The target is UPF0201 protein Mpt1_c12220, from Archaea.

Target sequence: MVSVQITCPVYPSEDPEKVKDAILNIFPGASLETDDRWIRGEADTDKFYKLIRKQKILDSTRSMMFKGARGGRITLHLNKQVAVVGKISFTEPRTILGTITVTIECDDPEVLIDSIAPRTVDGEEV

Starting nanobody sequence: DVQLVESGGGLVQPGGSLRLSCAASESGSFKLMAAWYRQGPGEQRELVAVIRVADTTKYADSVKGRFTISRDNAKNMVYLLMSNLRPEDTAVYYCNRLRRDPWGQGTQVTVSS

Computed backbone of the complex, before any changes:
Amino acid sequence: MVSVQITCPVYPSEDPEKVKDAILNIFPGASLETDDRWIRGEADTDKFYKLIRKQKILDSTRSMMFKGARGGRITLHLNKQVAVVGKISFTEPRTILGTITVTIECDDPEVLIDSIAPRTVDGEEV
Amino acid sequence: DVQLVESGGGLVQPGGSLRLSCAASESGSFKLMAAWYRQGPGEQRELVAVIRVADTTKYADSVKGRFTISRDNAKNMVYLLMSNLRPEDTAVYYCNRLRRDPWGQGTQVTVSS
């Protein structure tokens, strides 16, 4: 079973619709609700999967997914500003404007990580 | 533990074809990933083919263009269609999700004139 949850704070200096659009650039099928100072919803990994290949960041994505894995949960933090332009950049969990936090729950994180972000040799997936 | 049962192996002449099948005991076993490995005498298991999310596939250089991995998630099955077989393809073939226990018994493929 694989479940993808999105959470992202919206600060007073930010436009909630612009933050929502940034999330949808990475997770276009996401079912998002805006609540006061937060955006929350469910998503899939379809576009995320394609973007990490287009950007050639499989190795760093793999590393961040393993780093964020605890039990049956993988937590990733994406840069909000970079997402505005439709790109993925991983960031620290504590930033001034918060992050797009992606929580993936699955039965076997090692299998999921290898499927989404497989190891590479000379820049090629193996 | 998931039980894996390979089948479809046999003796075939060079240039021949075989279709291997693998059944997993638990539903959804191959949804995220499935792979075929093979092991010749005195060798370690080597990756032959893998199918991942979005039906993305990769093949060992030695089999590229000759072998095709596929799966049927509704039947919880993974397949390996082997064409233009060569003597060096002789091995016991195993399915798995990753290179880890448990393994099935495998299915012997022997290519000999």

All structures and binding effects described here are inferred by computation, not observed in experiments.

The first design makes the substitution Leu98Glu in the binder's CDR3, where leucine rests against the target's helical residues Glu110, Val111 and Asp114. The predicted effect is strongly negative, and no reliable binding pose emerges. A carboxylate between two acidic target residues probably brings repulsion while giving up nonpolar contact. The starting nanobody remains the incumbent, the best design so far.

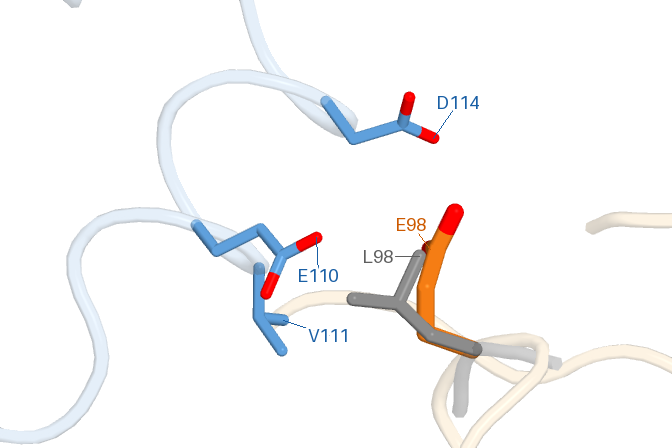
Leu98Glu beside target Glu110, Val111 and Asp114, with the old side chain gray, the new one orange and target residues blue. In every panel, a dashed line is a polar contact in that particular model; the text goes by what most predictions agree on, which may be fewer bonds.

Next comes Leu32Tyr+Arg52Leu. In CDR1, Leu32 touches target Val2, Val111 and Leu112, and its backbone hydrogen-bonds to Ser115. In CDR2, Arg52 forms a salt bridge with target Asp114, hydrogen-bonds to the backbones of Asp114 and Val126, and touches Ser115 and Pro118. The pair is computed to be unfavorable and cannot be placed with confidence. Crowding by tyrosine or loss of arginine's polar bonds could be responsible.

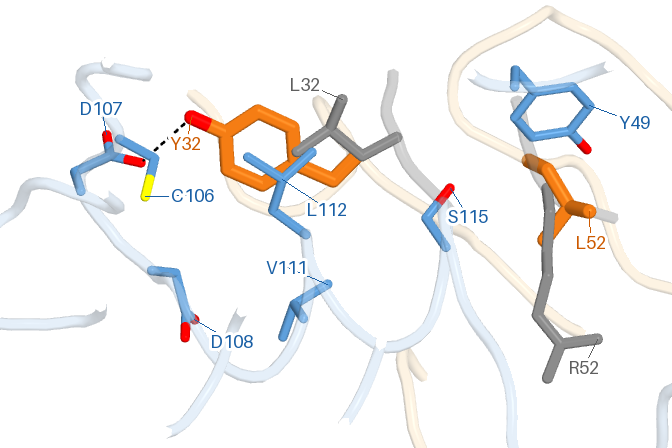
Leu32Tyr+Arg52Leu, with target residues including Tyr49, Val111, Leu112 and Ser115.

Thr56Val changes a CDR2 residue that hydrogen-bonds to target Tyr49. The calculation disfavors it and leaves the pose uncertain. Valine has nearly the shape of threonine but lacks its hydroxyl, which suggests that the hydrogen bond is useful.

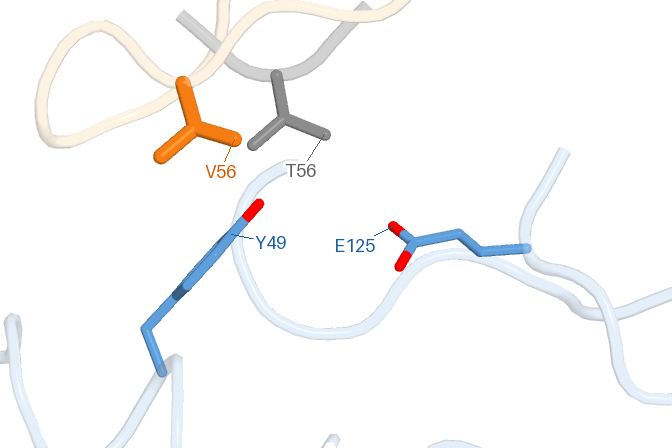
Thr56Val near target Tyr49 and Glu125.

Val53Asn+Lys58Asn also alters CDR2. Val53 lies against target Tyr49 and Ser115 and makes backbone hydrogen bonds to both, while Lys58 touches target Glu125. The predicted effect is negative, with no dependable pose. A polar amide may suit valine's niche poorly, though the loss of lysine could also contribute.

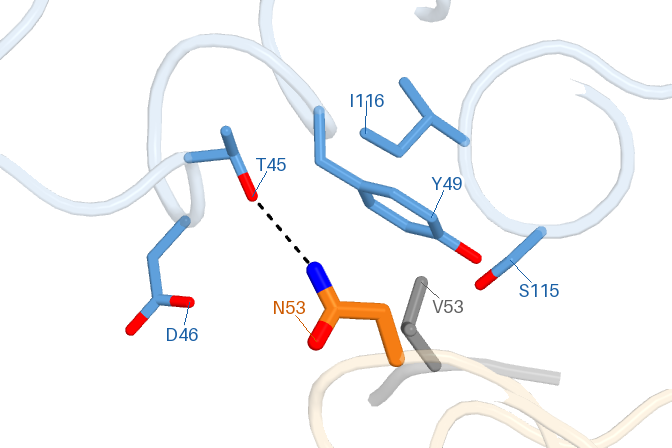
Val53Asn among target Thr45, Asp46, Tyr49, Ser115 and Ile116.

Val53Ser replaces only that valine, beside target Tyr49 and Ser115. It is strongly disfavored by the calculation, and the binder finds no convincing placement. Serine could offer the same backbone hydrogen bonds, so the likely loss is valine's branched, nonpolar surface.

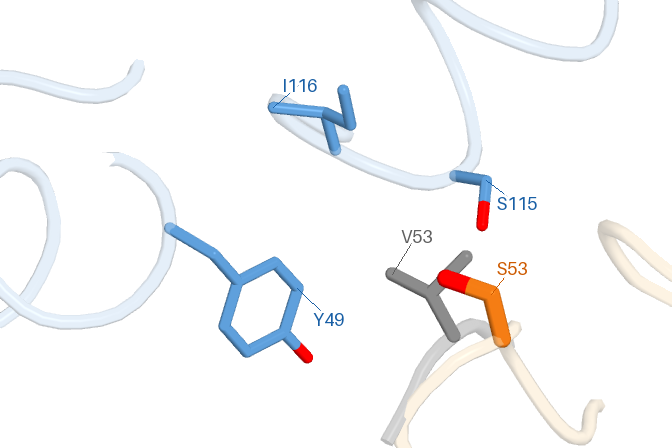
Val53Ser with target Tyr49, Ser115 and Ile116.

Ala54Phe enlarges the neighboring CDR2 residue, whose methyl group touches target Tyr49. The predicted effect is strongly positive. Phe54 contacts target Asp46 as well as Tyr49, and binder Val53 now reaches target Ile116. The ring probably covers helical surface that alanine leaves open. This design becomes the incumbent.

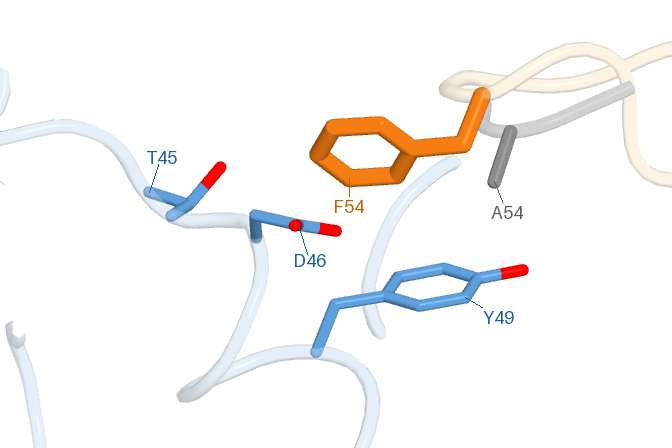
Ala54Phe beside target Thr45, Asp46 and Tyr49.

On that background, Leu32Thr+Arg100His changes the leucine lying against target Val2, Val111 and Leu112, and a CDR3 arginine that forms salt bridges with target Asp108 and Glu110. The design is computed to be highly unfavorable and yields no trustworthy pose. Threonine offers less nonpolar surface, and histidine is shorter than arginine and mostly neutral, so either could be costly.

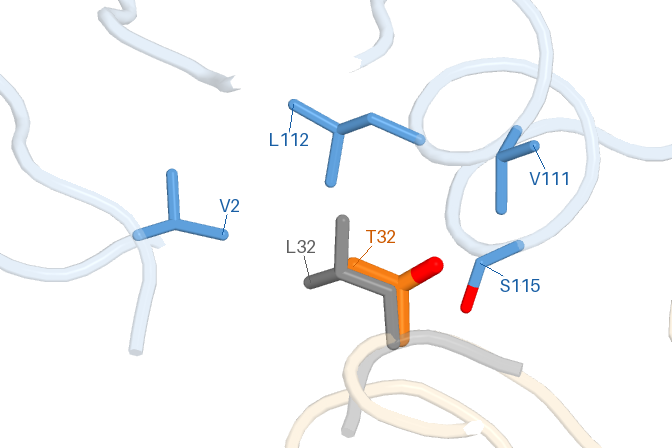
Leu32Thr with target Val2, Val111, Leu112 and Ser115.

Met33Arg replaces a CDR1 methionine that touches target Asp114 and Ser115 in the incumbent. The calculation strongly disfavors it, and no pose is well supported. Arginine near aspartate looks complementary, and the available contacts do not explain the result.

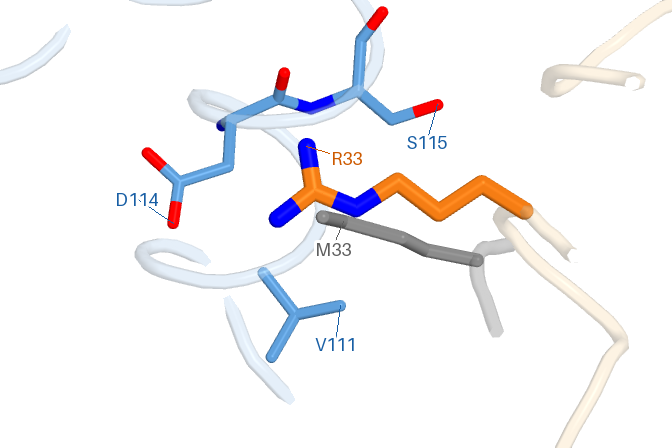
Met33Arg near target Val111, Asp114 and Ser115.

Phe54Ala+Leu98Gly trims the ring lying on target Asp46 and Tyr49, along with the leucine against target Glu110, Val111 and Asp114. The predicted effect is strongly negative, without a reliable pose. Reversing Ala54Phe presumably gives up its earlier benefit. Glycine may also loosen CDR3, but its share cannot be separated.

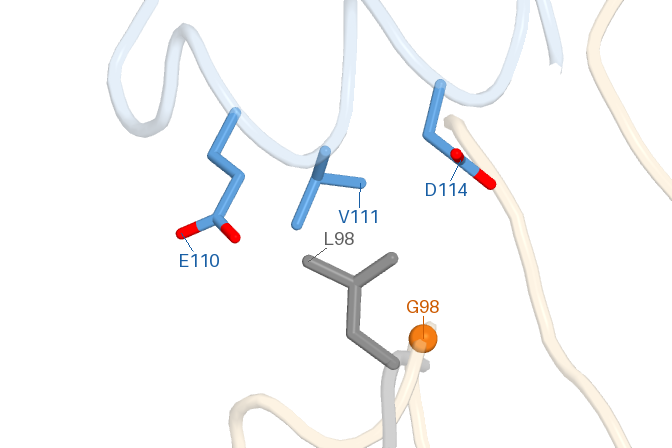
Leu98Gly beside target Glu110, Val111 and Asp114.

Arg52Tyr+Arg100Met exchanges two binder arginines, the first paired with target Asp114 and the second with target Asp108 and Glu110. This is computed to be very unfavorable, and the binding geometry is unresolved. Removing two positive charges plausibly spoils the match to this acidic surface, although neither substitution is tested alone.

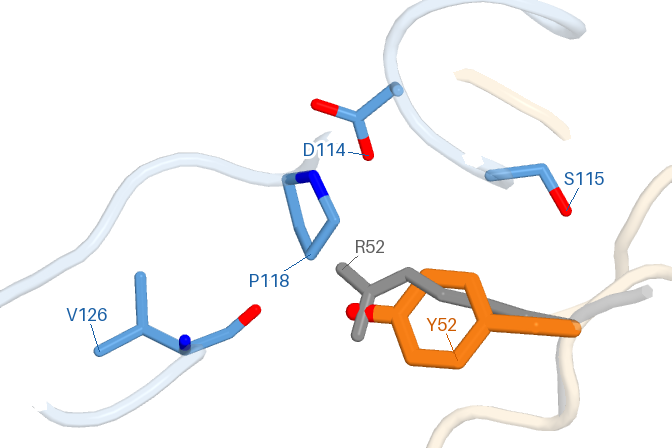
Arg52Tyr with target Asp114, Ser115, Pro118 and Val126.

Met33Arg+Leu98Ser changes two residues that both touch target Asp114. Met33 also contacts target Ser115, and Leu98 contacts target Glu110 and Val111. The combination is favored by the calculation. Arg33 keeps methionine's contacts and adds a salt bridge to target Glu125, while Ser98 touches Val111 and hydrogen-bonds to Asp114. The binder's framework joins in, with Tyr37 touching target Val126 and bonding to its backbone, and Leu47 meeting Glu125. In exchange, binder Arg52 loses its bonds to Asp114, and Leu32 leaves target Val2.

Since Met33Arg alone is strongly disfavored, its effect depends on position 98. Perhaps the smaller serine makes room for arginine, though Leu98Ser is not tested by itself. Both substitutions join Phe54 in the incumbent.

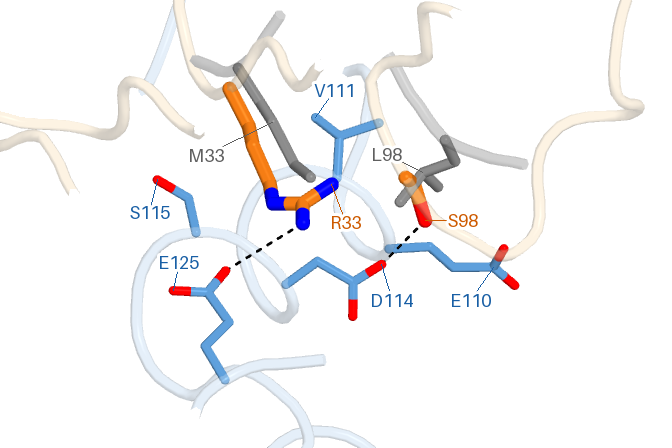
Met33Arg+Leu98Ser among target Glu110, Val111, Asp114, Ser115 and Glu125.

Ser98Arg replaces the serine that touches target Val111 and bonds to Asp114. Its predicted effect is strongly negative. Arg98 gains a salt bridge to target Glu110, but serine's hydrogen bond disappears, as do binder Arg99's backbone bond to Asp114 and binder Tyr37's contacts with Val126. The long side chain seems to displace its neighbors, costing more than the new charge pair returns.

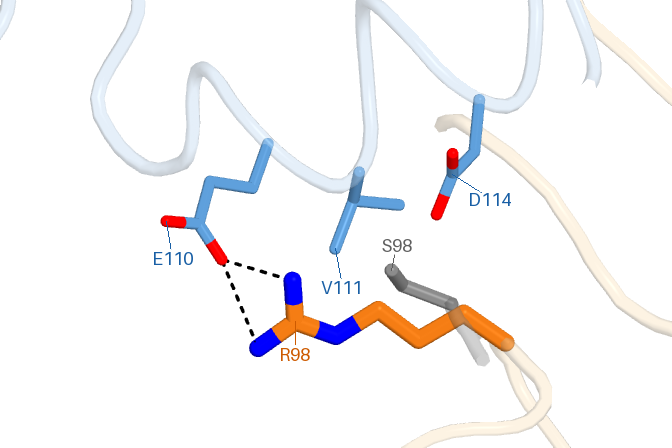
Ser98Arg beside target Glu110, Val111 and Asp114.

Arg100Val alters a residue that, in this incumbent, lies against target Phe66 and Glu110. The calculation disfavors it. Valine only grazes Glu110, and probably lacks both the reach and the positive charge suited to this acidic area.

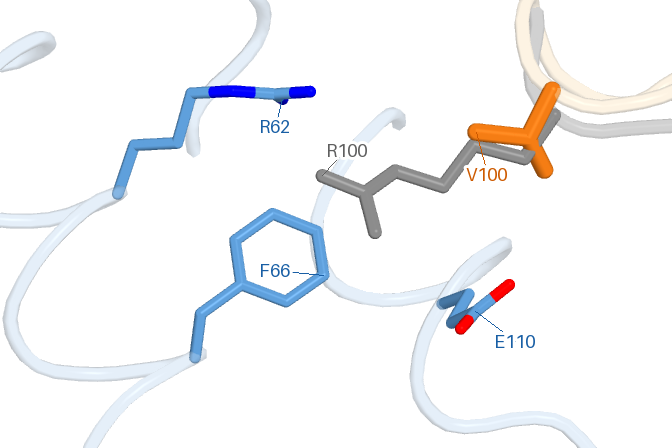
Arg100Val with target Arg62, Phe66 and Glu110.

Arg99Tyr changes a CDR3 residue that bonds through its backbone to target Asp114 and sits close to target Arg119. The substitution is computed to be highly favorable. Tyr99 keeps that bond, adds hydrogen bonds to the backbones of target Arg119 and Val126, and nestles against Arg62, Asp114, Pro118, Arg119 and Val126. Relief of like-charge repulsion and a well-fitting ring likely outweigh the loss of binder Arg33's salt bridge to Glu125. Tyr99 is carried into the incumbent.

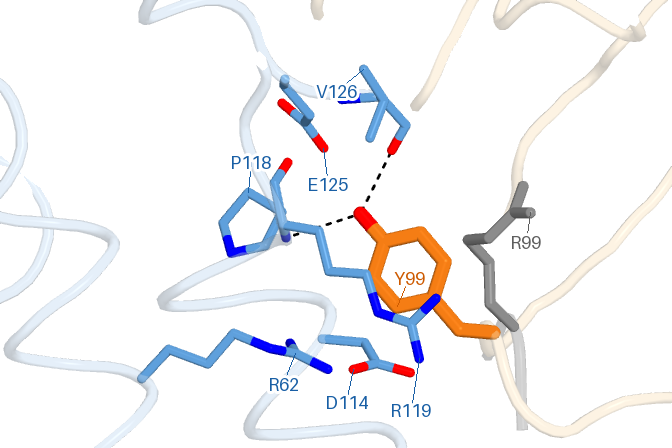
Arg99Tyr among target Arg62, Asp114, Pro118, Arg119, Glu125 and Val126.

Leu32Val shortens the residue that touches target Val111 and Leu112 and makes a backbone bond to Ser115. Here the predicted effect is negative. Valine retains the same partners, but binder Val53 no longer rests against Ser115. Leucine's extra length may fill the site better and help seat the adjacent loop.

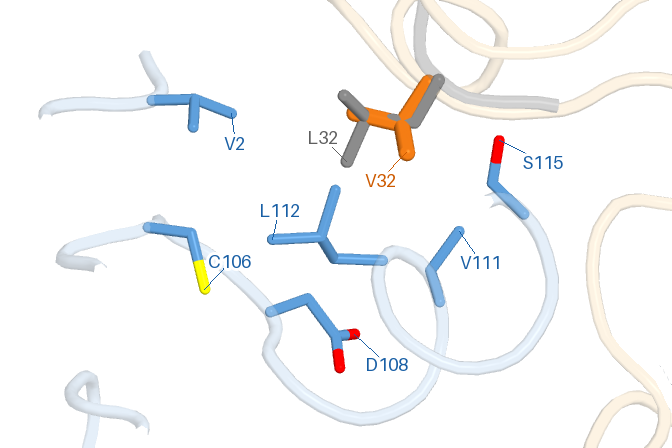
Leu32Val with target residues including Val111, Leu112 and Ser115.

Arg97Tyr replaces the CDR3 arginine that forms a salt bridge with target Asp108. It is strongly disfavored by the calculation. Tyr97 touches target Val111 instead, while binder Ser98 and Tyr37 lose their hydrogen bonds and Tyr99 leaves target Arg62. Binder Arg33 gains bonds to Glu125 and Val126, and Arg52 meets Ser115, apparently without compensating. The Asp108 salt bridge may help position CDR3.

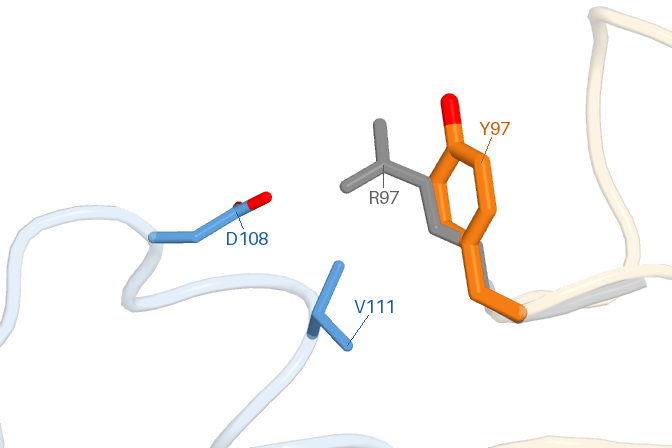
Arg97Tyr near target Asp108 and Val111.

Arg33Ser shortens the side chain lying along target Asp114 and Ser115. The design is computed to be very unfavorable. Ser33 reaches only Ser115, binder Tyr37 loses its bond to Val126, and Leu47 parts from Glu125. Binder Arg52 shifts from target Tyr49 toward Asp114, Ser115 and Pro118. Even without a salt bridge, Arg33 seems to support the surrounding contacts.

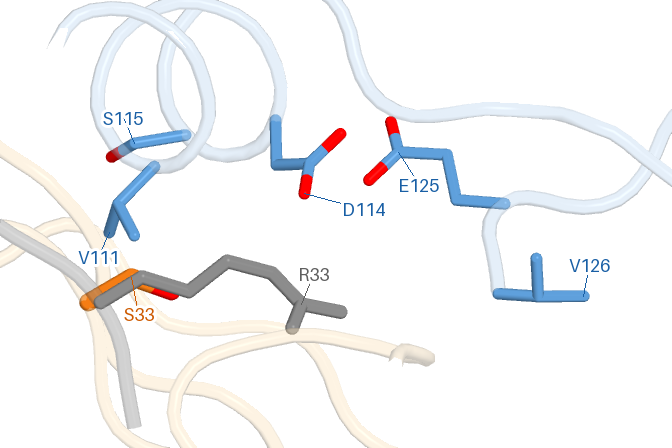
Arg33Ser with target Val111, Asp114, Ser115, Glu125 and Val126.

Leu32Val+Ser98Tyr changes the leucine on target Val111 and Leu112 together with the serine bonded to target Asp114. The predicted effect is strongly negative. The binder adopts a different pose, with Val32 on target Val84 and Val85, and Tyr98 on target Glu17 and Lys18. Leu32Val alone keeps the original site, so the bulky tyrosine probably prompts the move, possibly in concert with valine.

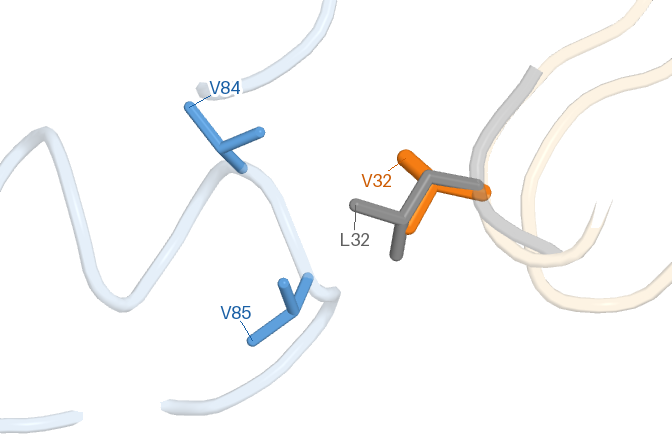
Leu32Val with target Val84 and Val85.

The best design overall is Met33Arg+Ala54Phe+Leu98Ser+Arg99Tyr. It is strongly favored over the starting nanobody by the calculation, and its interface is predicted with confidence.

Final sequence: DVQLVESGGGLVQPGGSLRLSCAASESGSFKLRAAWYRQGPGEQRELVAVIRVFDTTKYADSVKGRFTISRDNAKNMVYLLMSNLRPEDTAVYYCNRSYRDPWGQGTQVTVSS

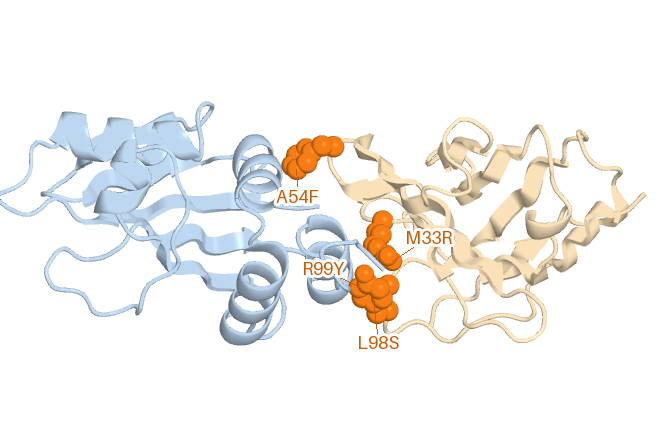
The whole final complex, with the target pale blue, the binder pale orange and side chains that differ from the start as orange spheres.

Against this target, the predictions favor a CDR3 that matches local charge. Arginines at binder positions 97 and 100 pair with target Asp108 and Glu110, whereas position 99, beside target Arg62 and Arg119, is better served by a neutral tyrosine that both packs and hydrogen-bonds. At position 98 they favor a small hydrogen-bonding serine facing target Asp114, together with a long arginine at position 33.

Around target Tyr49, the preferred binder residues are a nonpolar valine at 53, an aromatic ring at 54 and a hydroxyl-bearing threonine at 56. Leucine at 32 suits the hydrophobic patch of target Val111 and Leu112. Binder Tyr37, Leu47, Arg52 and Lys58 engage the target's tail from Glu124 to Val126, although their individual contributions are not isolated.

The predictions argue against glutamate, arginine or tyrosine at binder position 98, against arginine at 33 while leucine remains at 98, and against shortening Leu32 or Arg33. They also disfavor making position 53 polar or removing the positive charges that face the target's acidic residues.